The binder, an 82-residue helical minibinder, covered a largely helical surface of a DUF4411 family protein from an unclassified Cenarchaeum, where exposed nonpolar side chains lay among acidic, basic and amide groups. All structures were computed, and every effect reported here rests on a prediction of the interface rather than a measurement.

Target sequence: MGLVDYWLDSNVFIEGEKWGGPYWLYPVPRFWISLNHMSDVGLLACPSMIYAELQDSRDGQPSWARERKKAGMFMDPDVAVQQEFQNICAYMIECYADNQYRRRFLDRAEPWVIAHALGQGGMVVTHKPREPKTVSRVKIQDVCAHFGVRCIDVEQMFQYHGLSYT

Starting binder sequence: MSMEEFKRRTARLVERGDESGAEKLFFKRFLSLWKKLMKVSRKGGKDSDKEWDRTFQELLDLLNELGKVRKEFKRLRRRRRR

The binder's second helix initially ran from F27, on target D76 and P77, through W34, on target M49 and W112, to R42, paired with target D56. Its third helix faced target Q82, F85, Q86, C89, R103 and L106. Each candidate was made from, and compared with, the reference, meaning the best design up to that point. Substitutions always refer to the binder.

For binding to the target, M38Q with S41W and W52E was predicted to be strongly detrimental. In the reference, binder S41 and W52 both hydrogen-bonded to target D107, and M38 lay against target E53 and D56. The candidate had no reliable pose. Replacing the partners of that aspartate with a bulky ring and another acid was a plausible cause.

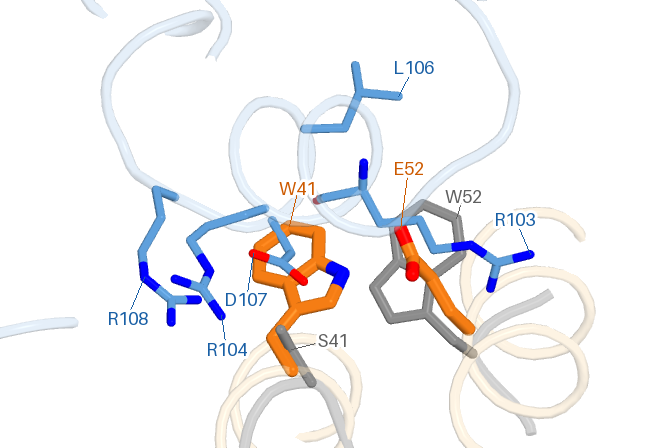
W52E and S41W, laid onto the earlier design's pose near target R103, L106 and D107, with old side chains gray, new ones orange and target residues blue. Throughout, dashed lines are the polar contacts of just the one model drawn; the description keeps to bonds found in a majority of the models.

The F27Y, L31M, D53K variant was dropped, as it was predicted to bind less well. Binder Y27 added a hydrogen bond to target D76, and M31 still rested on target M49. However, K53 placed a positive charge beside target R103, where the aspartate had formed a salt bridge, so repulsion may have contributed.

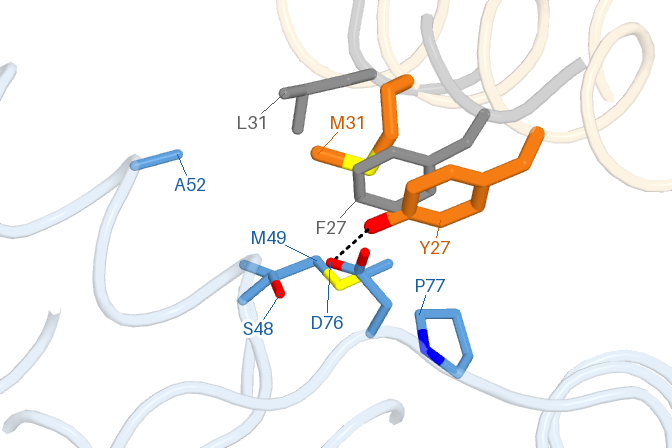
F27Y and L31M near target S48, M49, D76 and P77.

When W34F and N64S were introduced, the predicted verdict was improvement, and this candidate became the reference. In the second helix, F34 kept target M49, A52, R108, A109 and W112 while giving up E53 and D107. Binder S64 only grazed target Q86, to which asparagine had hydrogen-bonded, and binder E23 gained contacts with target D78 and V79. The smaller ring may have let the helix settle differently.

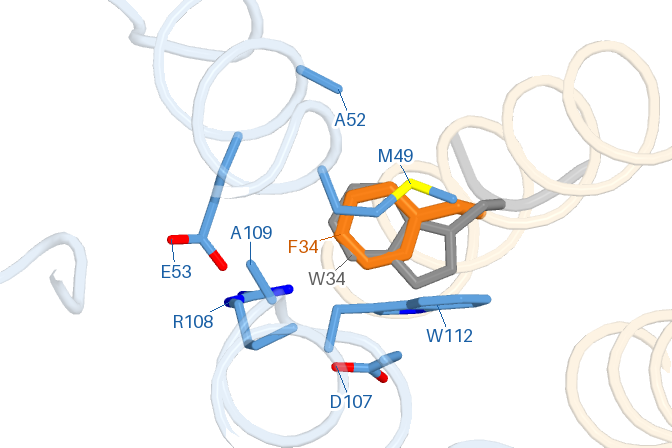
W34F among target M49, A52, R108, A109 and W112.

With F26I, F34W and L63G, the binder was predicted to rank far below the reference. The restored tryptophan hydrogen-bonded to the backbone of target L106 but left A52. Binder G63 gave up the leucine's packing on target F85, and I26 made no lasting contact. Binder E23 also lost its new contacts, again suggesting that ring size affected how the helix sat.

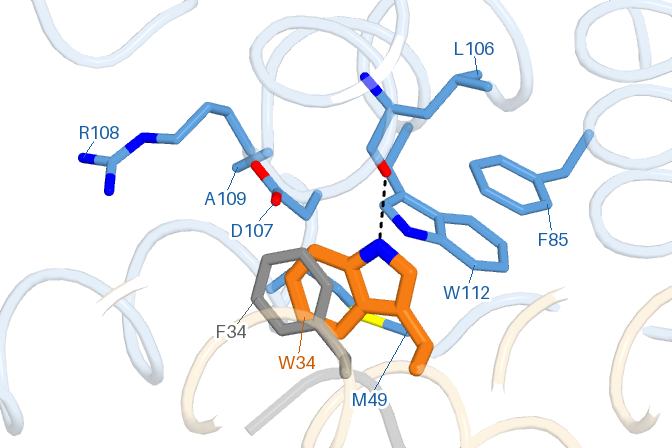
F34W near target M49, L106, D107 and W112.

For predicted binding, E23A with D49T and L59F was beneficial, and all three were carried forward. Binder A23 exchanged the glutamate's contacts with target D78 and V79 for a backbone hydrogen bond to target Q82. In the third helix, F59 replaced leucine against target F85, while the salt bridges from binder positions 49 and 53 to target R103 disappeared. Removing an acid near target D78 and pairing aromatic rings could each have helped.

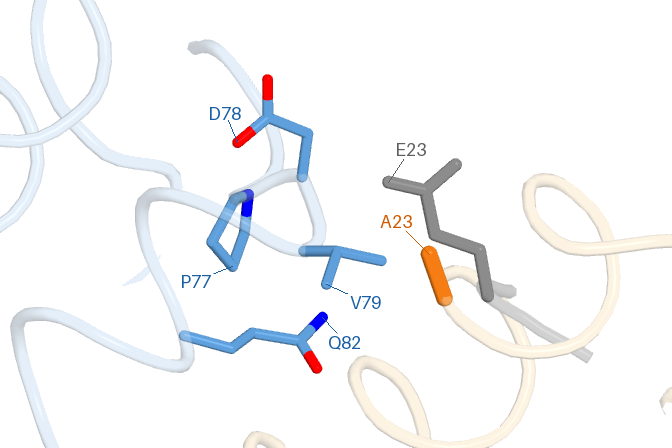
E23A beside target P77, D78, V79 and Q82.

The F34W, L37M, T49D variant was set aside, with much weaker predicted binding. Binder W34 reached target D107 instead of A52, and M37 scarcely met D107, on which leucine had rested. Although binder D49 returned to target R103, binder F30 lost target W112 and M38 lost target A52, consistent with the larger ring displacing its neighbors.

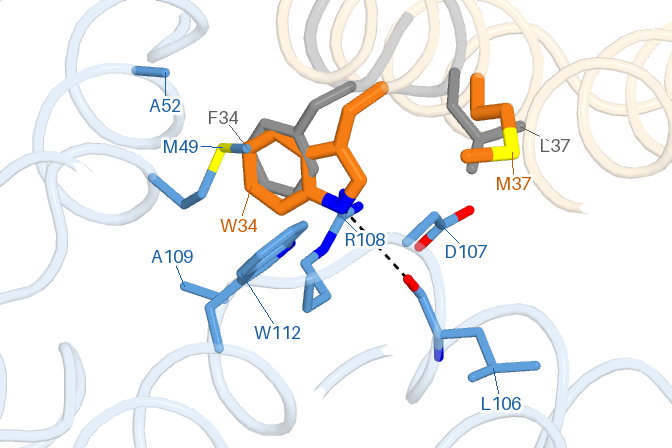
F34W and L37M near target M49, A52, D107 and W112.

Introducing A23V, L31I and K35M led to severe predicted impairment. The binder took a different pose, with V23 against target P77, D78 and V79 and its backbone bond to target Q82 gone. Binder I31 lost target M49, and M35 lost the lysine's faint contacts. Valine and isoleucine branch close to the backbone and may have fitted this helical face poorly.

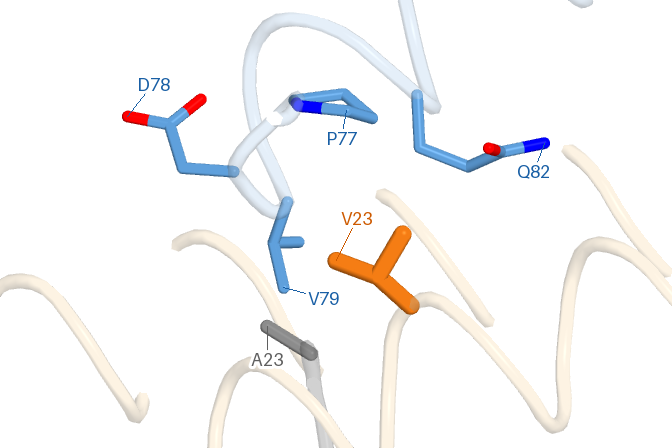
A23V beside target P77, D78, V79 and Q82.

Carrying F34W and R81A, the binder fell well below the reference in predicted binding. Binder position 81 had no persistent target contact with either side chain, making tryptophan the likelier cause. It again traded target A52 for D107, and it touched target W112 while binder F30 lost that contact.

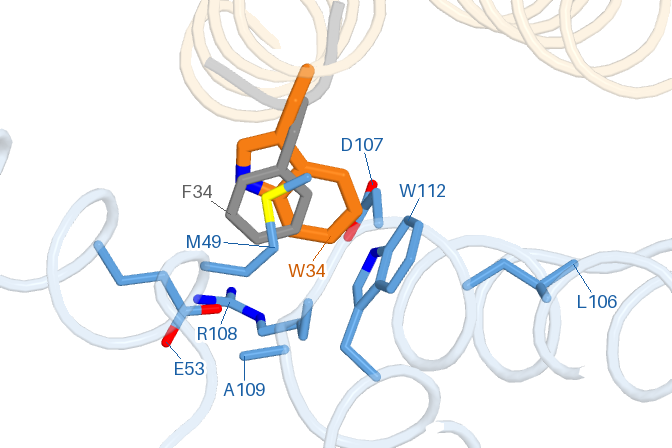
F34W near target M49, D107, R108 and W112.

For binding, F34W with L37M was computed to be highly detrimental. Binder W34 hydrogen-bonded to the backbone of target L106, but M37 largely withdrew from target D107, and binder F30 and M38 again lost target W112 and A52, respectively. The earlier setback with this pair therefore did not depend on T49D.

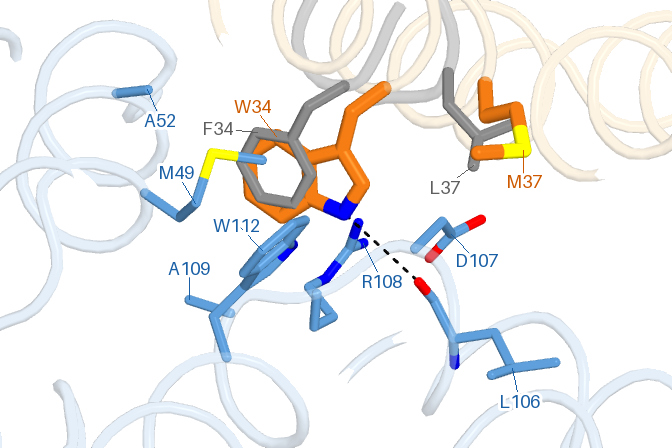
F34W and L37M near target A52, L106, D107 and W112.

The F27Y, L63Q variant was discarded as a far poorer predicted binder. Binder Y27 retained the phenylalanine's packing and added a hydrogen bond to target D76. Binder Q63 kept only target Q86, losing F85, C89 and the backbone hydrogen bond to Q86. A polar amide may have been ill suited to that partly nonpolar patch.

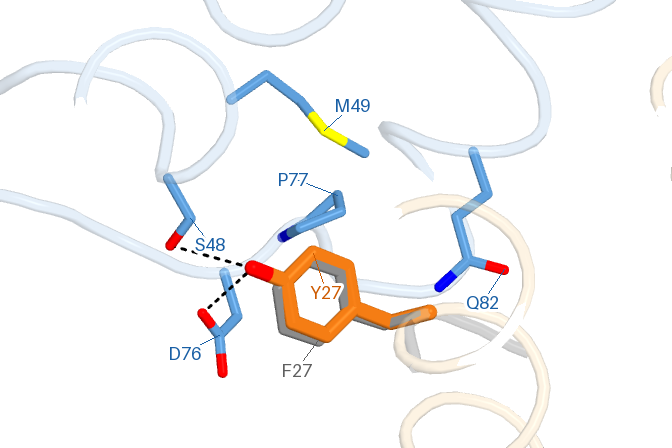
F27Y near target S48, M49, D76 and P77.

Once F34L and L37M were introduced, the predicted verdict was marked impairment. Binder L34 touched target M49, D107 and W112 but lacked the ring's contacts with A52, R108 and A109. Binder M37 stayed on target D107, while F27 slipped off target M49. Leucine perhaps filled the site less well than a flat ring, although L37M could have shared responsibility.

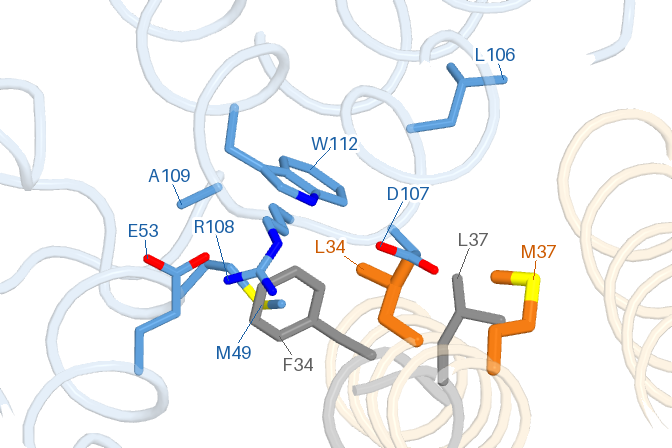
F34L and L37M near target M49, D107, R108 and W112.

With E19L and S41H, the binder was expected to rank far behind the reference. No dependable pose emerged. Binder E19 had only brushed target V79, whereas S41 had hydrogen-bonded to target D107. As with tryptophan earlier, a ring at position 41 may have been too large for a space that suited a small hydroxyl.

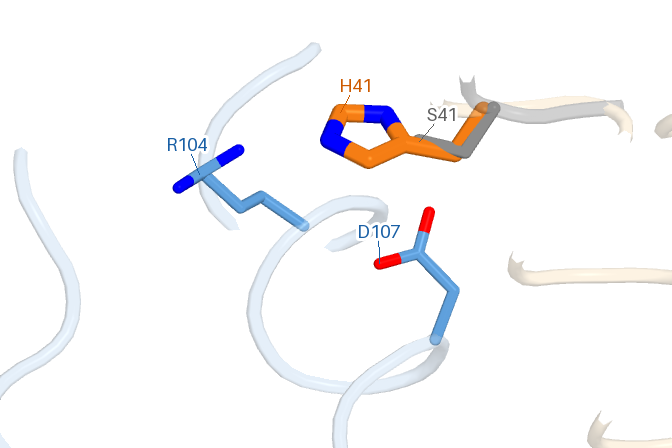
S41H, laid onto the earlier design's pose beside target R104 and D107.

For modelled binding, the combination of F27Q, L31E and F56M was very detrimental. The candidate could not be placed with confidence. Binder F27 had covered target S48, M49, D76 and P77, L31 had touched target M49, and F56 had rested on target L106. Polar replacements around the target methionine probably removed useful nonpolar packing.

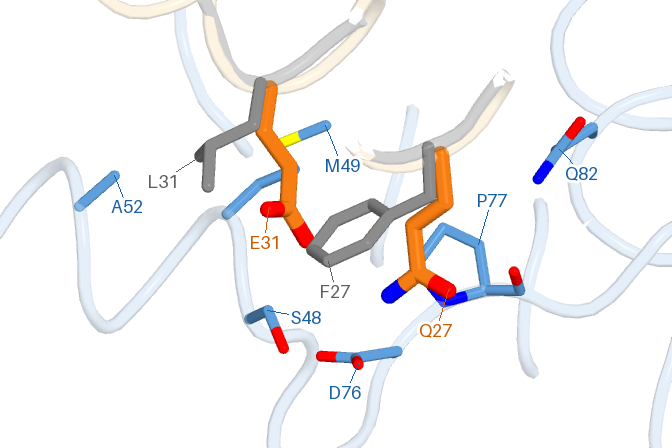
F27Q and L31E, laid onto the earlier design's pose near target M49, D76 and P77.

The F26V, M38R, S64N variant was dropped, its predicted binding being much worse. Binder R38 formed a salt bridge with target D56 but approached the positive target R108 and gave up the methionine's packing on A52 and E53. Binder V26 settled against target Q82, N64 made no stable contact, and F34 lost target A109. These changes did not single out a cause.

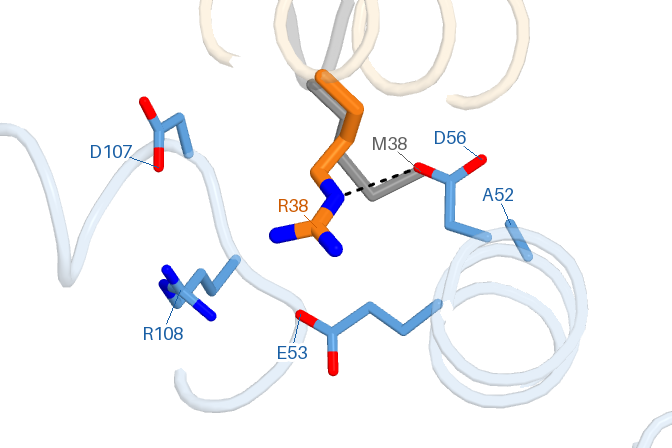
M38R among target A52, E53, D56, D107 and R108.

When E19M, F56Y and L66D were introduced, the prediction was substantial impairment. The pose became uncertain. Binder E19 had been peripheral, but F56 had lain on target L106 and L66 on target Q82. A hydroxyl and a carboxylate at these packing positions may have been costly to shield from water.

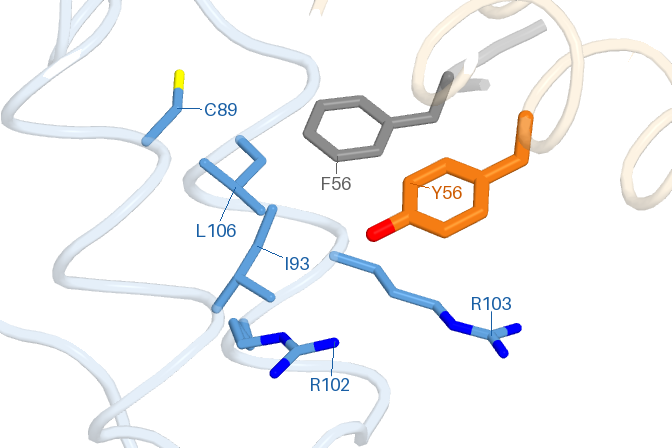
F56Y near target C89, I93, R103 and L106.

With F30Y, M38R and L63G, the binder was predicted to rank above the reference and replaced it. Binder Y30 kept target Q82 and W112, added F85 and hydrogen-bonded to Q86. Binder R38, though still near target R108, now formed salt bridges with both target D56 and D107 and bonded to the D107 backbone. Binder G63 relinquished most of the leucine's contacts, possibly making room for the tyrosine. M38R and L63G had each appeared in a much poorer candidate, so their value may have depended on this combination.

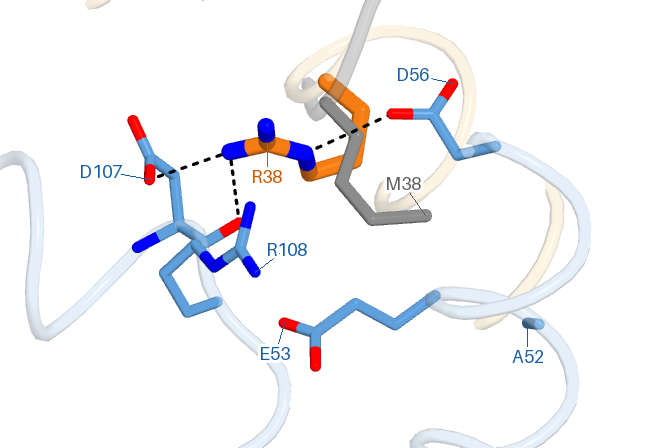
M38R near target E53, D56, D107 and R108.

For binding, F27Y with R42K was predicted to be neutral, and the reference was retained. Binder Y27 hydrogen-bonded to target S48 and the M49 backbone while staying on target D76 and P77. Binder K42 preserved the arginine's salt bridge and its hydrogen bond to the backbone of target D56. This apparent tolerance suggested that the earlier losses with F27Y arose from the accompanying substitutions or a different background.

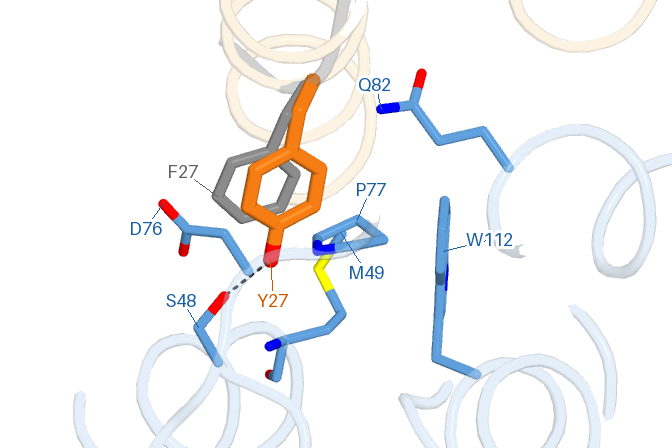
F27Y near target S48, M49, D76 and P77.

The M3D, R42K, T49D variant brought no appreciable predicted gain or loss and was not adopted. Binder position 3, in the first helix, remained out of contact, and K42 again held target D56. Binder D49 regained a salt bridge with target R103 without evident benefit, perhaps because water competes well for such pairs.

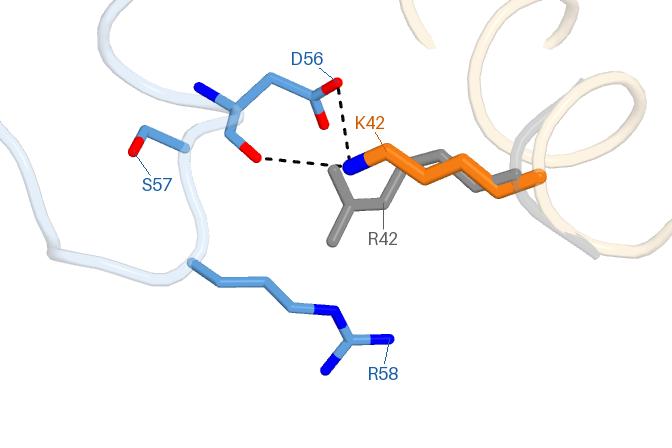
R42K beside target D56, S57 and R58.

The best design overall carried E23A, F30Y, W34F, M38R, D49T, L59F, L63G and N64S. It had a confidently modelled interface and was predicted to bind far better than the starting design.

Final binder sequence: MSMEEFKRRTARLVERGDESGAAKLFFKRYLSLFKKLRKVSRKGGKDSTKEWDRTFQEFLDLGSELGKVRKEFKRLRRRRRR

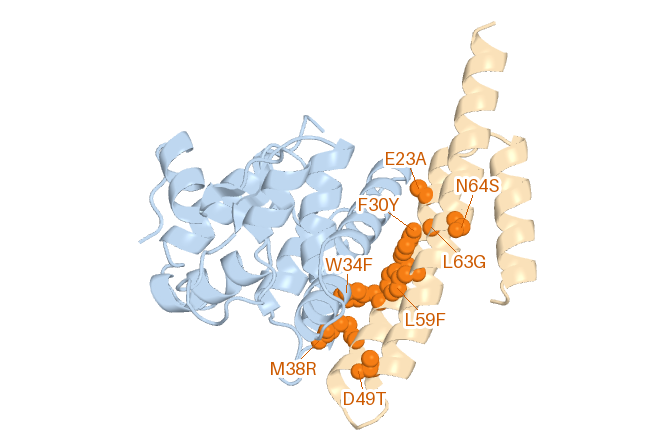
The final complex, with the target pale blue, the binder pale orange and side chains that differ from the start as orange spheres.

The predictions favored a binder with an aromatic second helix: phenylalanine or tyrosine at 27 over target M49 and P77, tyrosine at 30 between target F85, Q86 and W112, and most clearly phenylalanine at 34 against target M49, A52 and A109. Around target D56 and D107, they favored hydrogen-bond donors and positive charge, supplied by binder S41, W52, R38 and arginine or lysine at 42, with L37 packed alongside. On the third helix, binder F56, F59 and L66 covered target L106, F85 and Q82, respectively. Small residues suited binder position 23 and, in the company of Y30 and R38, position 63, while salt bridges to target R103 appeared dispensable.

The predictions disfavored tryptophan or leucine at binder position 34, methionine at 37, rings at 41, acids at 31, 52 or 66, lysine at 53 and departures from phenylalanine at 56. Because these substitutions were tested in combination, each preference remained an inference, and added hydrogen bonds alone did not ensure better predicted binding.